# Mutating an antibody against a RelE/ParE family toxin

The target was a type II toxin-antitoxin system RelE/ParE family toxin from an unclassified Brevundimonas.

Target sequence: MAKLRVSRAARADMRGLFRQSVEMFGLRQADAYVASLQDTLDLIATYPKSNRERDDTAPPVRVHPHRAHVIVYALNDQGVLVLRI

Starting antibody Fv, numbered sequentially along each chain: VH: EVKLVESGGGLVQPGGSLRLSCATSGFDIGDYDMAWVRQPPGKALEWLAFIYVFGKIQTTDYSASVKGRFTISRDNSQSILYLQMNTLRAEDSATYYCARQDTVDSDDVYWGQGTLVTVSA VL: QVLMTQTPLSLPVSLGDQASISCRSSQSLLDYDGNTYLEWYLQKPGQSPKLLIYKVSSRASGVPDRFSGSGSGTDFTLKISRVEAEDLGVYYCFQDTHYPLTFGGGTKLEIK

Predicted complex (target, then binder):
């Protein structure tokens, strides 16, 4: 399992989505969202190369869908870095 | 009011270990990135480590100077941030600060007063 | 690791002078979200560091408008239009784009 790190922007994205989920759907549904996001991030860390590397970005990134959003990440010598959600 | 208070510093011999604590109040430690920064006497600030936690997601990172020797951790129920320092060397002598780091558009950065660590034979 | 090089190391000034401090990074500090995470801190004698500027040019709350930040990519500048006694201390640049996070070596602003 690759080491997973989260960028400053992705940390802000995650907290913003959680707050929005609490406002729209309440705490129980927001907690379920966090759990599903954790499962998806674990999947990415386990199979980081399963999503193709995009050659149309600089630097290249990979994307993985999660519900209505996409997880944008990079894979390097230090593991997975989540860039945006 | 936001407060951060470091403790656990002191005199230790080379090769020894020390655990620093950062007691926090006025905010939920689980909502923020938390960091350790050090400053040797008369020298520049050096960022050492941070910890981010969101649910079960935990991300940590370390400067090259301490990776493998120092471990950042936290106890949300007690509102305490820790720095476990192993295999200490003379060059680890410094004042150690804990800090609450924040997101892109916020100026809500808070630092403790620091705790002194002296590594001397 | 991103190197942050500050110049000068010491900057003697008279009160009322303009001061200018340079920070250069070994890599671009532009991130994927279009932001550049370059900050400036002031550490006054005997105190913890205090944030002055974030994202290159945004002043933190309570920071006077005589402080201004500028730059892009790898070259950044902090200017103080009229130095006051309360501005004396050591200034650090700091980058939060690349892990590990890094400070510059510091610039001591002092009265000549």
């Amino acid at each position: 399992m690759a080491k997973l790190r989260v960028s400053r922007a992705a940390r802000a994205d995650m907290r913003g989505l959680f707050r929005q989920s609490v406002e729209m759907f309440g705490l129980r549904q927001a907690d379920a969202y966090v759990a599903s996001l954790q499962d998806t991030l674990d999947l990415i860390a386990t199979y980081p190369k399963s999503n193709r590397e995009r050659d149309d970005t600089a630097p290249p990134v990979r994307v993985h869908p999660h519900r209505a959003h996409v997880i944008v990440y990079a894979l390097n010598d230090q593991g997975v870095l989540v860039l945006r959600i | 009011e936001v407060k951060l208070v470091e403790s656990g510093g002191g005199l230790v011999q080379p090769g020894g270990s020390l655990r620093l604590s950062c007691a926090t109040s006025g905010f939920d430690i689980g909502d923020y990135d938390m960091a350790w920064v050090r400053q040797p006497p008369g020298k520049a600030l050096e960022w050492l480590a941070f910890i981010y936690v969101f649910g079960k997601i935990q991300t940590t990172d370390y400067s090259a100077s301490v990776k493998g020797r120092f471990t950042i951790s936290r106890d949300n129920s007690q509102s305490i941030l820790y720095l476990q320092m192993n295999t200490l060397r003379a060059e680890d002598s410094a004042t150690y600060y804990c800090a609450r780091q924040d997101t892109v558009d916020s100026d809500d950065v808070y630092w403790g007063q620091g705790t002194l660590v002296t590594v001397s034979a | 690791q991103v190197l942050m090089t500050q110049t000068p190391l010491s900057l003697p000034v008279s009160l009322g002078d303009q001061a200018s401090i340079s920070c250069r990074s070994s890599q671009s500090l532009l991130d994927y979200d279009g932001n550049t995470y370059l900050e400036w801190y002031l550490q006054k004698p005997g105190q913890s560091p205090k944030l002055l500027i974030y994202k290159v040019s945004s002043r933190a709350s309570g920071v006077p408008d005589r402080f201004s930040g500028s730059g892009s990519g790898t070259d950044f500048t902090l200017k103080i239009s009229r130095v006051e006694a309360e501005d004396l201390g050591v200034y650090y640049c700091f980058q939060d784009t690349h892990y590990p996070l890094t400070f510059g070596g510091g610039t001591k602003l002092e009265i000549k």

Every structure and binding change here came from computation, and none was measured.

## Light-chain contacts and their heavy-chain neighbours

Light Glu39→Tyr ranked about level with the starting design, the first baseline, and was not kept. The CDR1 glutamate had formed a salt bridge with target Arg8, and tyrosine offered a hydrogen bond instead. That particular charge pair appeared replaceable.

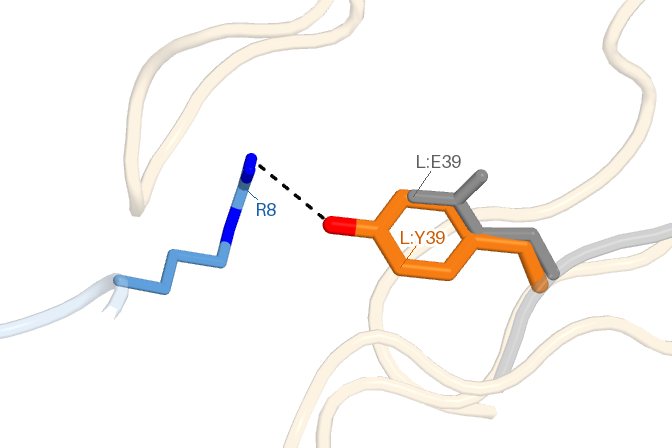
Light Glu39→Tyr beside target Arg8, with the old side chain gray, the new one orange and target residues blue. These views use one predicted model apiece and draw its polar contacts as dashes; some don't hold up in repeat predictions, and the text doesn't count them.

Light Tyr99→Val was predicted to be harmless but no help, so the baseline stayed. In CDR3, tyrosine had rested against target Arg5 and hydrogen-bonded to target Arg11 and the Val6 backbone. Valine made no lasting contact, and the light Glu39 salt bridge also disappeared. The contacts did not explain why these losses cost so little.

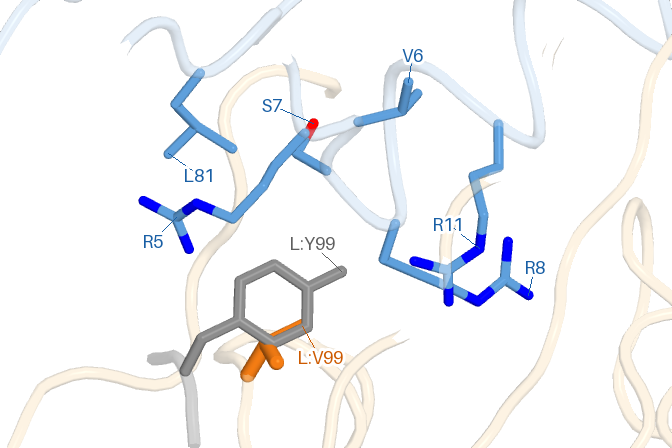
Light Tyr99→Val with target Arg5, Val6, Arg8 and Arg11.

Heavy Phe54→Ser + light Tyr99→Met scored about the same as the baseline and was set aside. The CDR2 phenylalanine had lain against target Met14, Arg15, Phe18 and Val34, whereas serine only grazed target Leu83. Methionine held none of the tyrosine's contacts. Because the antibody bound in a different predicted pose, the tie said little about either residue's value in the original one.

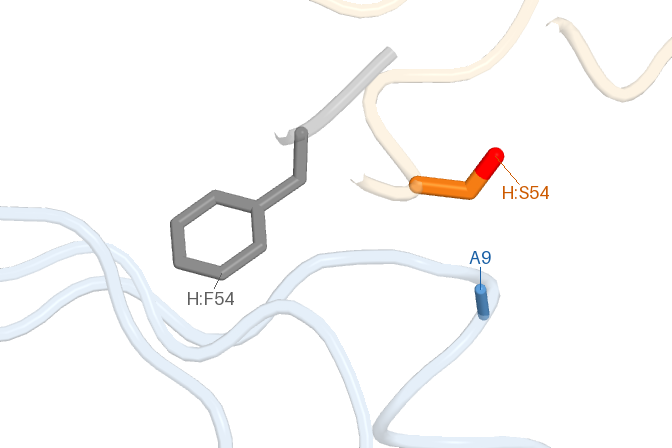
Heavy Phe54→Ser near target Ala9, with the old binder laid onto the new pose.

Heavy Asp31→Glu + light Tyr37→Ile left the ranking essentially unchanged, and neither mutation was carried forward. Heavy position 31 kept its backbone hydrogen bond to target Arg15, which needs no particular side chain. Isoleucine largely gave up the tyrosine's packing against target Arg8. New contacts, including a salt bridge from light Asp33 to target Arg84, may have compensated.

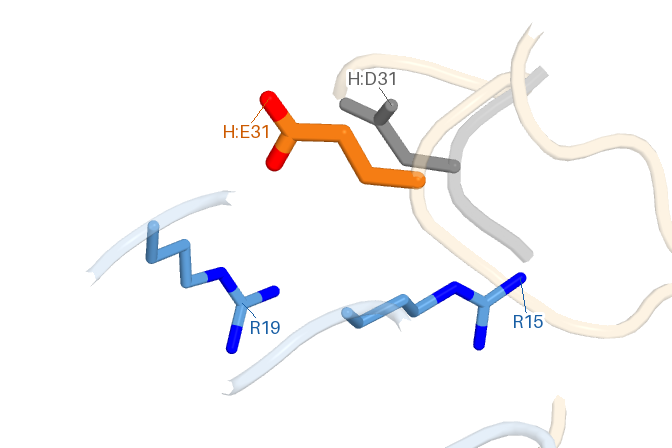
Heavy Asp31→Glu with target Arg15 and Arg19.

## Heavy CDR2 around target Gln38

Heavy Ile57→Val ranked alongside the baseline without replacing it. Isoleucine had touched target Met14, Gln38 and Leu41, and the shorter valine settled against target Val34 and Gln38. Either branched, nonpolar side chain seemed to suit this helical surface.

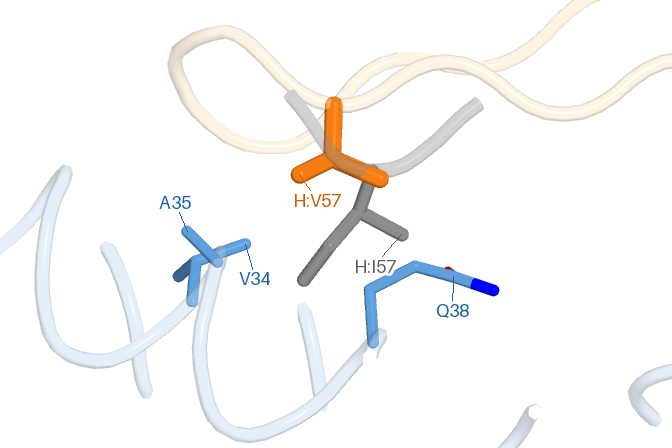
Heavy Ile57→Val with target Val34, Ala35 and Gln38, the old binder laid onto the new pose.

Heavy Lys56→Ser made no real difference in silico and was dropped. Lysine had leaned on target Gln38, while serine only brushed that residue and target Val34. The long side chain probably contributed little.

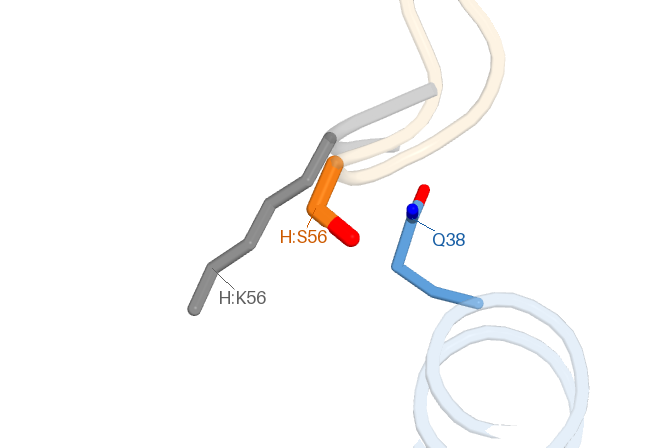
Heavy Lys56→Ser beside target Gln38.

## Heavy CDR3 and light CDR1

Heavy Ser106→Asp outperformed the baseline in silico and took its place. Serine had made no stable contact, but aspartate formed a salt bridge with target Arg8, which lost its bridge to light Glu39. Heavy Tyr52 gained packing against target Val6, and heavy Val104 against target Arg15. Position 106 may have been a better place from which to neutralize Arg8, though the surrounding adjustments could also have helped.

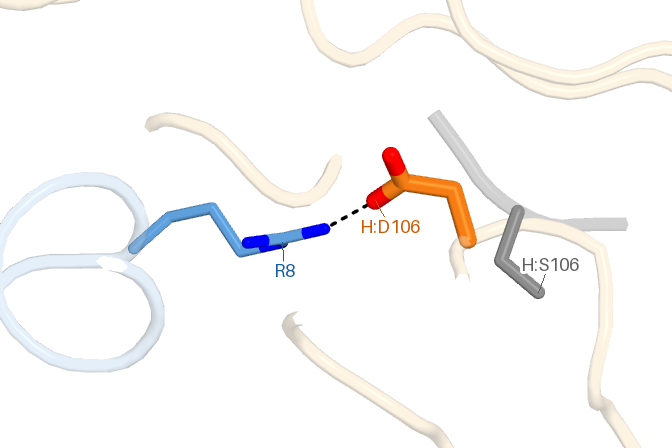
Heavy Ser106→Asp beside target Arg8.

Heavy Asp102→Gln was a poorer predicted binder and was discarded. In the new baseline, this aspartate formed a salt bridge with target Arg19. Neutral glutamine made only a backbone hydrogen bond to target Arg8, and the packing just gained by heavy Tyr52 and Val104 vanished. A negative charge here probably helped seat the loop against the arginine-rich helix.

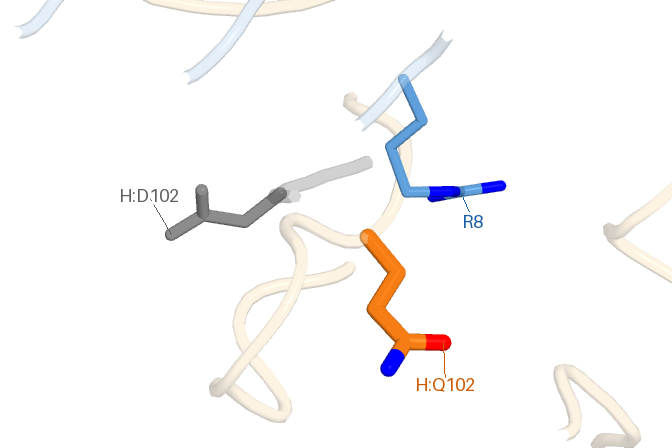
Heavy Asp102→Gln near target Arg8, with the old binder laid onto the new pose.

Light Asp33→Ala scored above the baseline and was carried forward. Aspartate had pressed against target Ala9 and Arg84 without forming a salt bridge, and alanine kept the Arg84 contact. Next door, light Tyr32 traded target Pro59 for Val61 and Val72. Removing a poorly paired carboxylate may have lowered the cost of shedding water and let the ring settle onto a nonpolar patch.

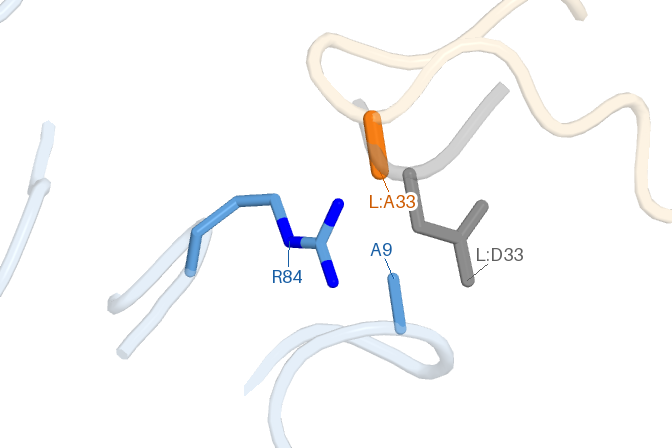
Light Asp33→Ala with target Ala9 and Arg84.

With heavy Gln101→Ser, the ranking hardly moved, and the baseline stood. Glutamine had only skimmed target Arg8, and serine made no consistent contact. Although heavy Tyr52 lost touch with target Met14, position 101 seemed peripheral.

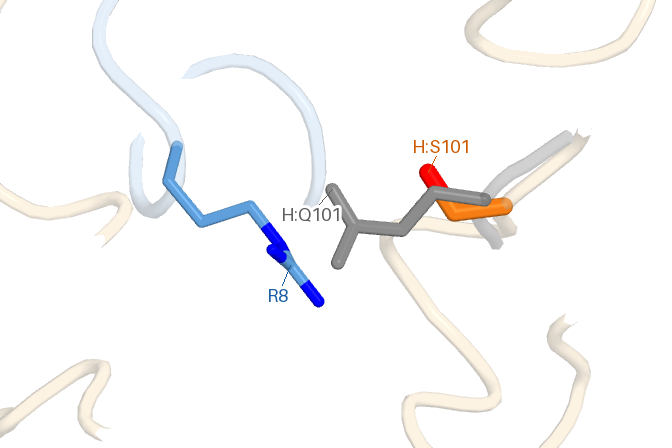
Heavy Gln101→Ser near target Arg8.

## The aromatic residues and nearby loops

Heavy Ile57→Phe + light Tyr32→Lys ranked far worse and was rejected. Isoleucine had contacted target Gln38, and tyrosine had covered target Val61, Val72, Leu83 and Arg84. The variant could not be docked with confidence, so its contacts were unknown. Phenylalanine may have been too bulky, or lysine ill-suited to a greasy patch beside an arginine, but the two effects could not be separated.

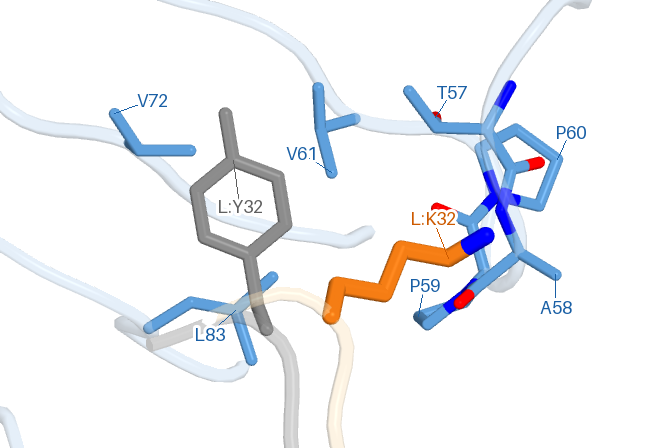
Light Tyr32→Lys with target Pro59, Val61, Val72 and Leu83, the variant laid onto the earlier design's pose.

Heavy Tyr52→Phe + light Tyr99→Gln was a better predicted binder, and both mutations entered the baseline. Phenylalanine kept the tyrosine's packing against target Val6, Arg11 and Met14 and added Arg15. Glutamine preserved the hydrogen bond to the target Val6 backbone, but gave up the one to Arg11 and the ring's packing. Losing a hydroxyl may have suited heavy position 52, among nonpolar groups and arginine stems, but neither mutation was tested alone.

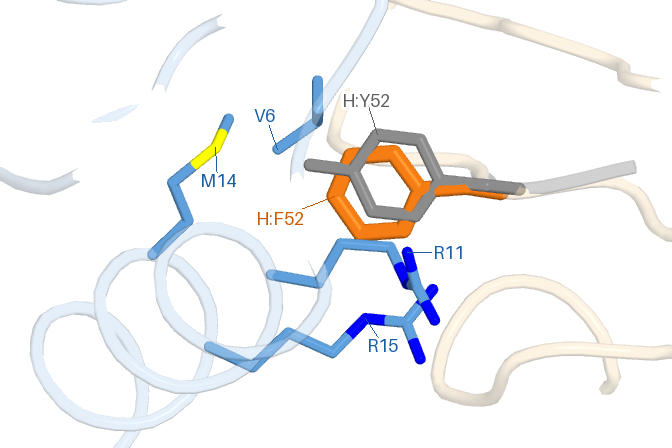
Heavy Tyr52→Phe with target Val6, Arg11, Met14 and Arg15.

Heavy Phe54→Val was predicted to be neutral and was not adopted. Valine still reached target Met14, Arg15, Phe18 and Val34, missing Leu37, while heavy Ile57 picked up target Met14 and Val34. A smaller hydrophobic residue apparently sufficed when its neighbour shared the surface.

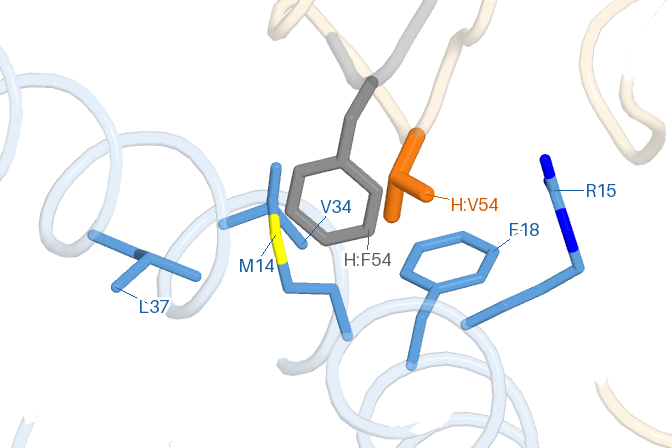
Heavy Phe54→Val with target Met14, Arg15, Phe18, Val34 and Leu37.

Heavy Val104→Arg roughly tied with the baseline, which was retained. Valine had nestled against target Arg15 and Arg19, whereas arginine brought a like charge close to Arg19. Heavy Asp102 switched its salt bridge from target Arg19 to Arg8, a rearrangement that may have offset the repulsion.

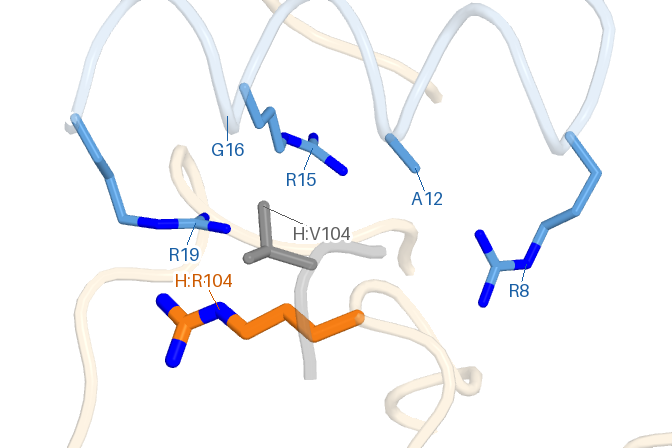
Heavy Val104→Arg with target Arg8, Arg15 and Arg19.

Heavy Phe50→Tyr + heavy Phe52→Asn scored far below the baseline and was not kept. Tyrosine retained the packing against target Arg11 and added a hydrogen bond to the target Val6 backbone. Asparagine hydrogen-bonded to target Arg15 and the Arg11 backbone but lost the ring's contacts with Val6 and Met14. Neighbouring heavy residues also lost contacts with target Arg15. The new hydrogen bonds probably could not replace nonpolar packing, although either mutation might have caused the drop.

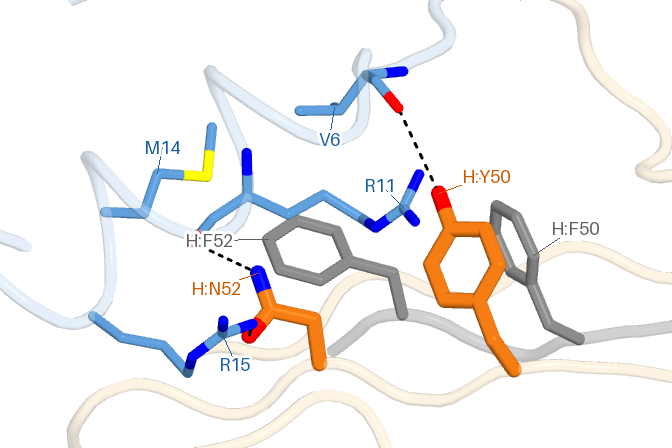
Heavy Phe50→Tyr + heavy Phe52→Asn with target Val6, Arg11, Met14 and Arg15.

## What this target wants from a binder

The best design combined heavy Tyr52→Phe + heavy Ser106→Asp + light Asp33→Ala + light Tyr99→Gln. It ranked far better than the start, with moderate confidence in its predicted interface.

Final sequence: VH: EVKLVESGGGLVQPGGSLRLSCATSGFDIGDYDMAWVRQPPGKALEWLAFIFVFGKIQTTDYSASVKGRFTISRDNSQSILYLQMNTLRAEDSATYYCARQDTVDDDDVYWGQGTLVTVSA VL: QVLMTQTPLSLPVSLGDQASISCRSSQSLLDYAGNTYLEWYLQKPGQSPKLLIYKVSSRASGVPDRFSGSGSGTDFTLKISRVEAEDLGVYYCFQDTHQPLTFGGGTKLEIK

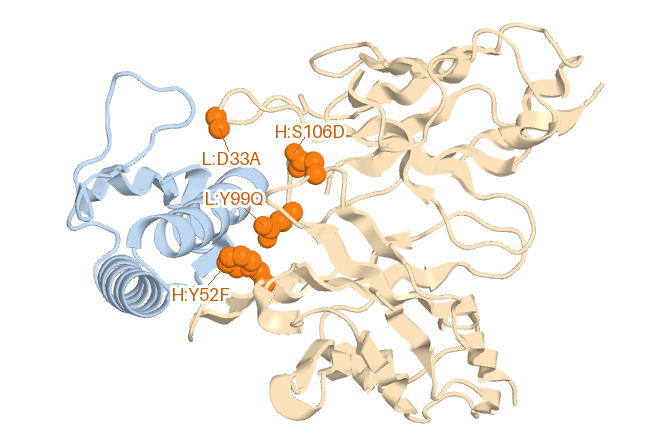
The whole final complex, with the target pale blue, the binder pale orange and side chains that differ from the start as orange spheres.

The predictions favored acidic side chains that paired with the target's helical arginines. Heavy Asp106 met Arg8, heavy Asp102 met Arg19, heavy Asp33 met Arg11 and Arg15, and light Asp96 met Arg8 and Arg11. Mutations supported the first two, while the others were never varied. Acid was not favored everywhere, since alanine ranked above aspartate at light position 33.

They also favored nonpolar cover around those charges: an aromatic ring at heavy 52 against target Val6 and Met14, and light Tyr32 over target Val61, Val72 and Leu83. Evidence for both rings came from paired mutations. Heavy 54 and 57 tolerated valine, while heavy 56 and 101 tolerated serine. Light 99 accepted several side chains, with glutamine keeping the hydrogen bond to the target Val6 backbone.

The changes to avoid, by these predictions, were neutralizing heavy Asp102, pairing a bulky heavy 57 with a positive light 32, and making heavy 50 and 52 more polar together.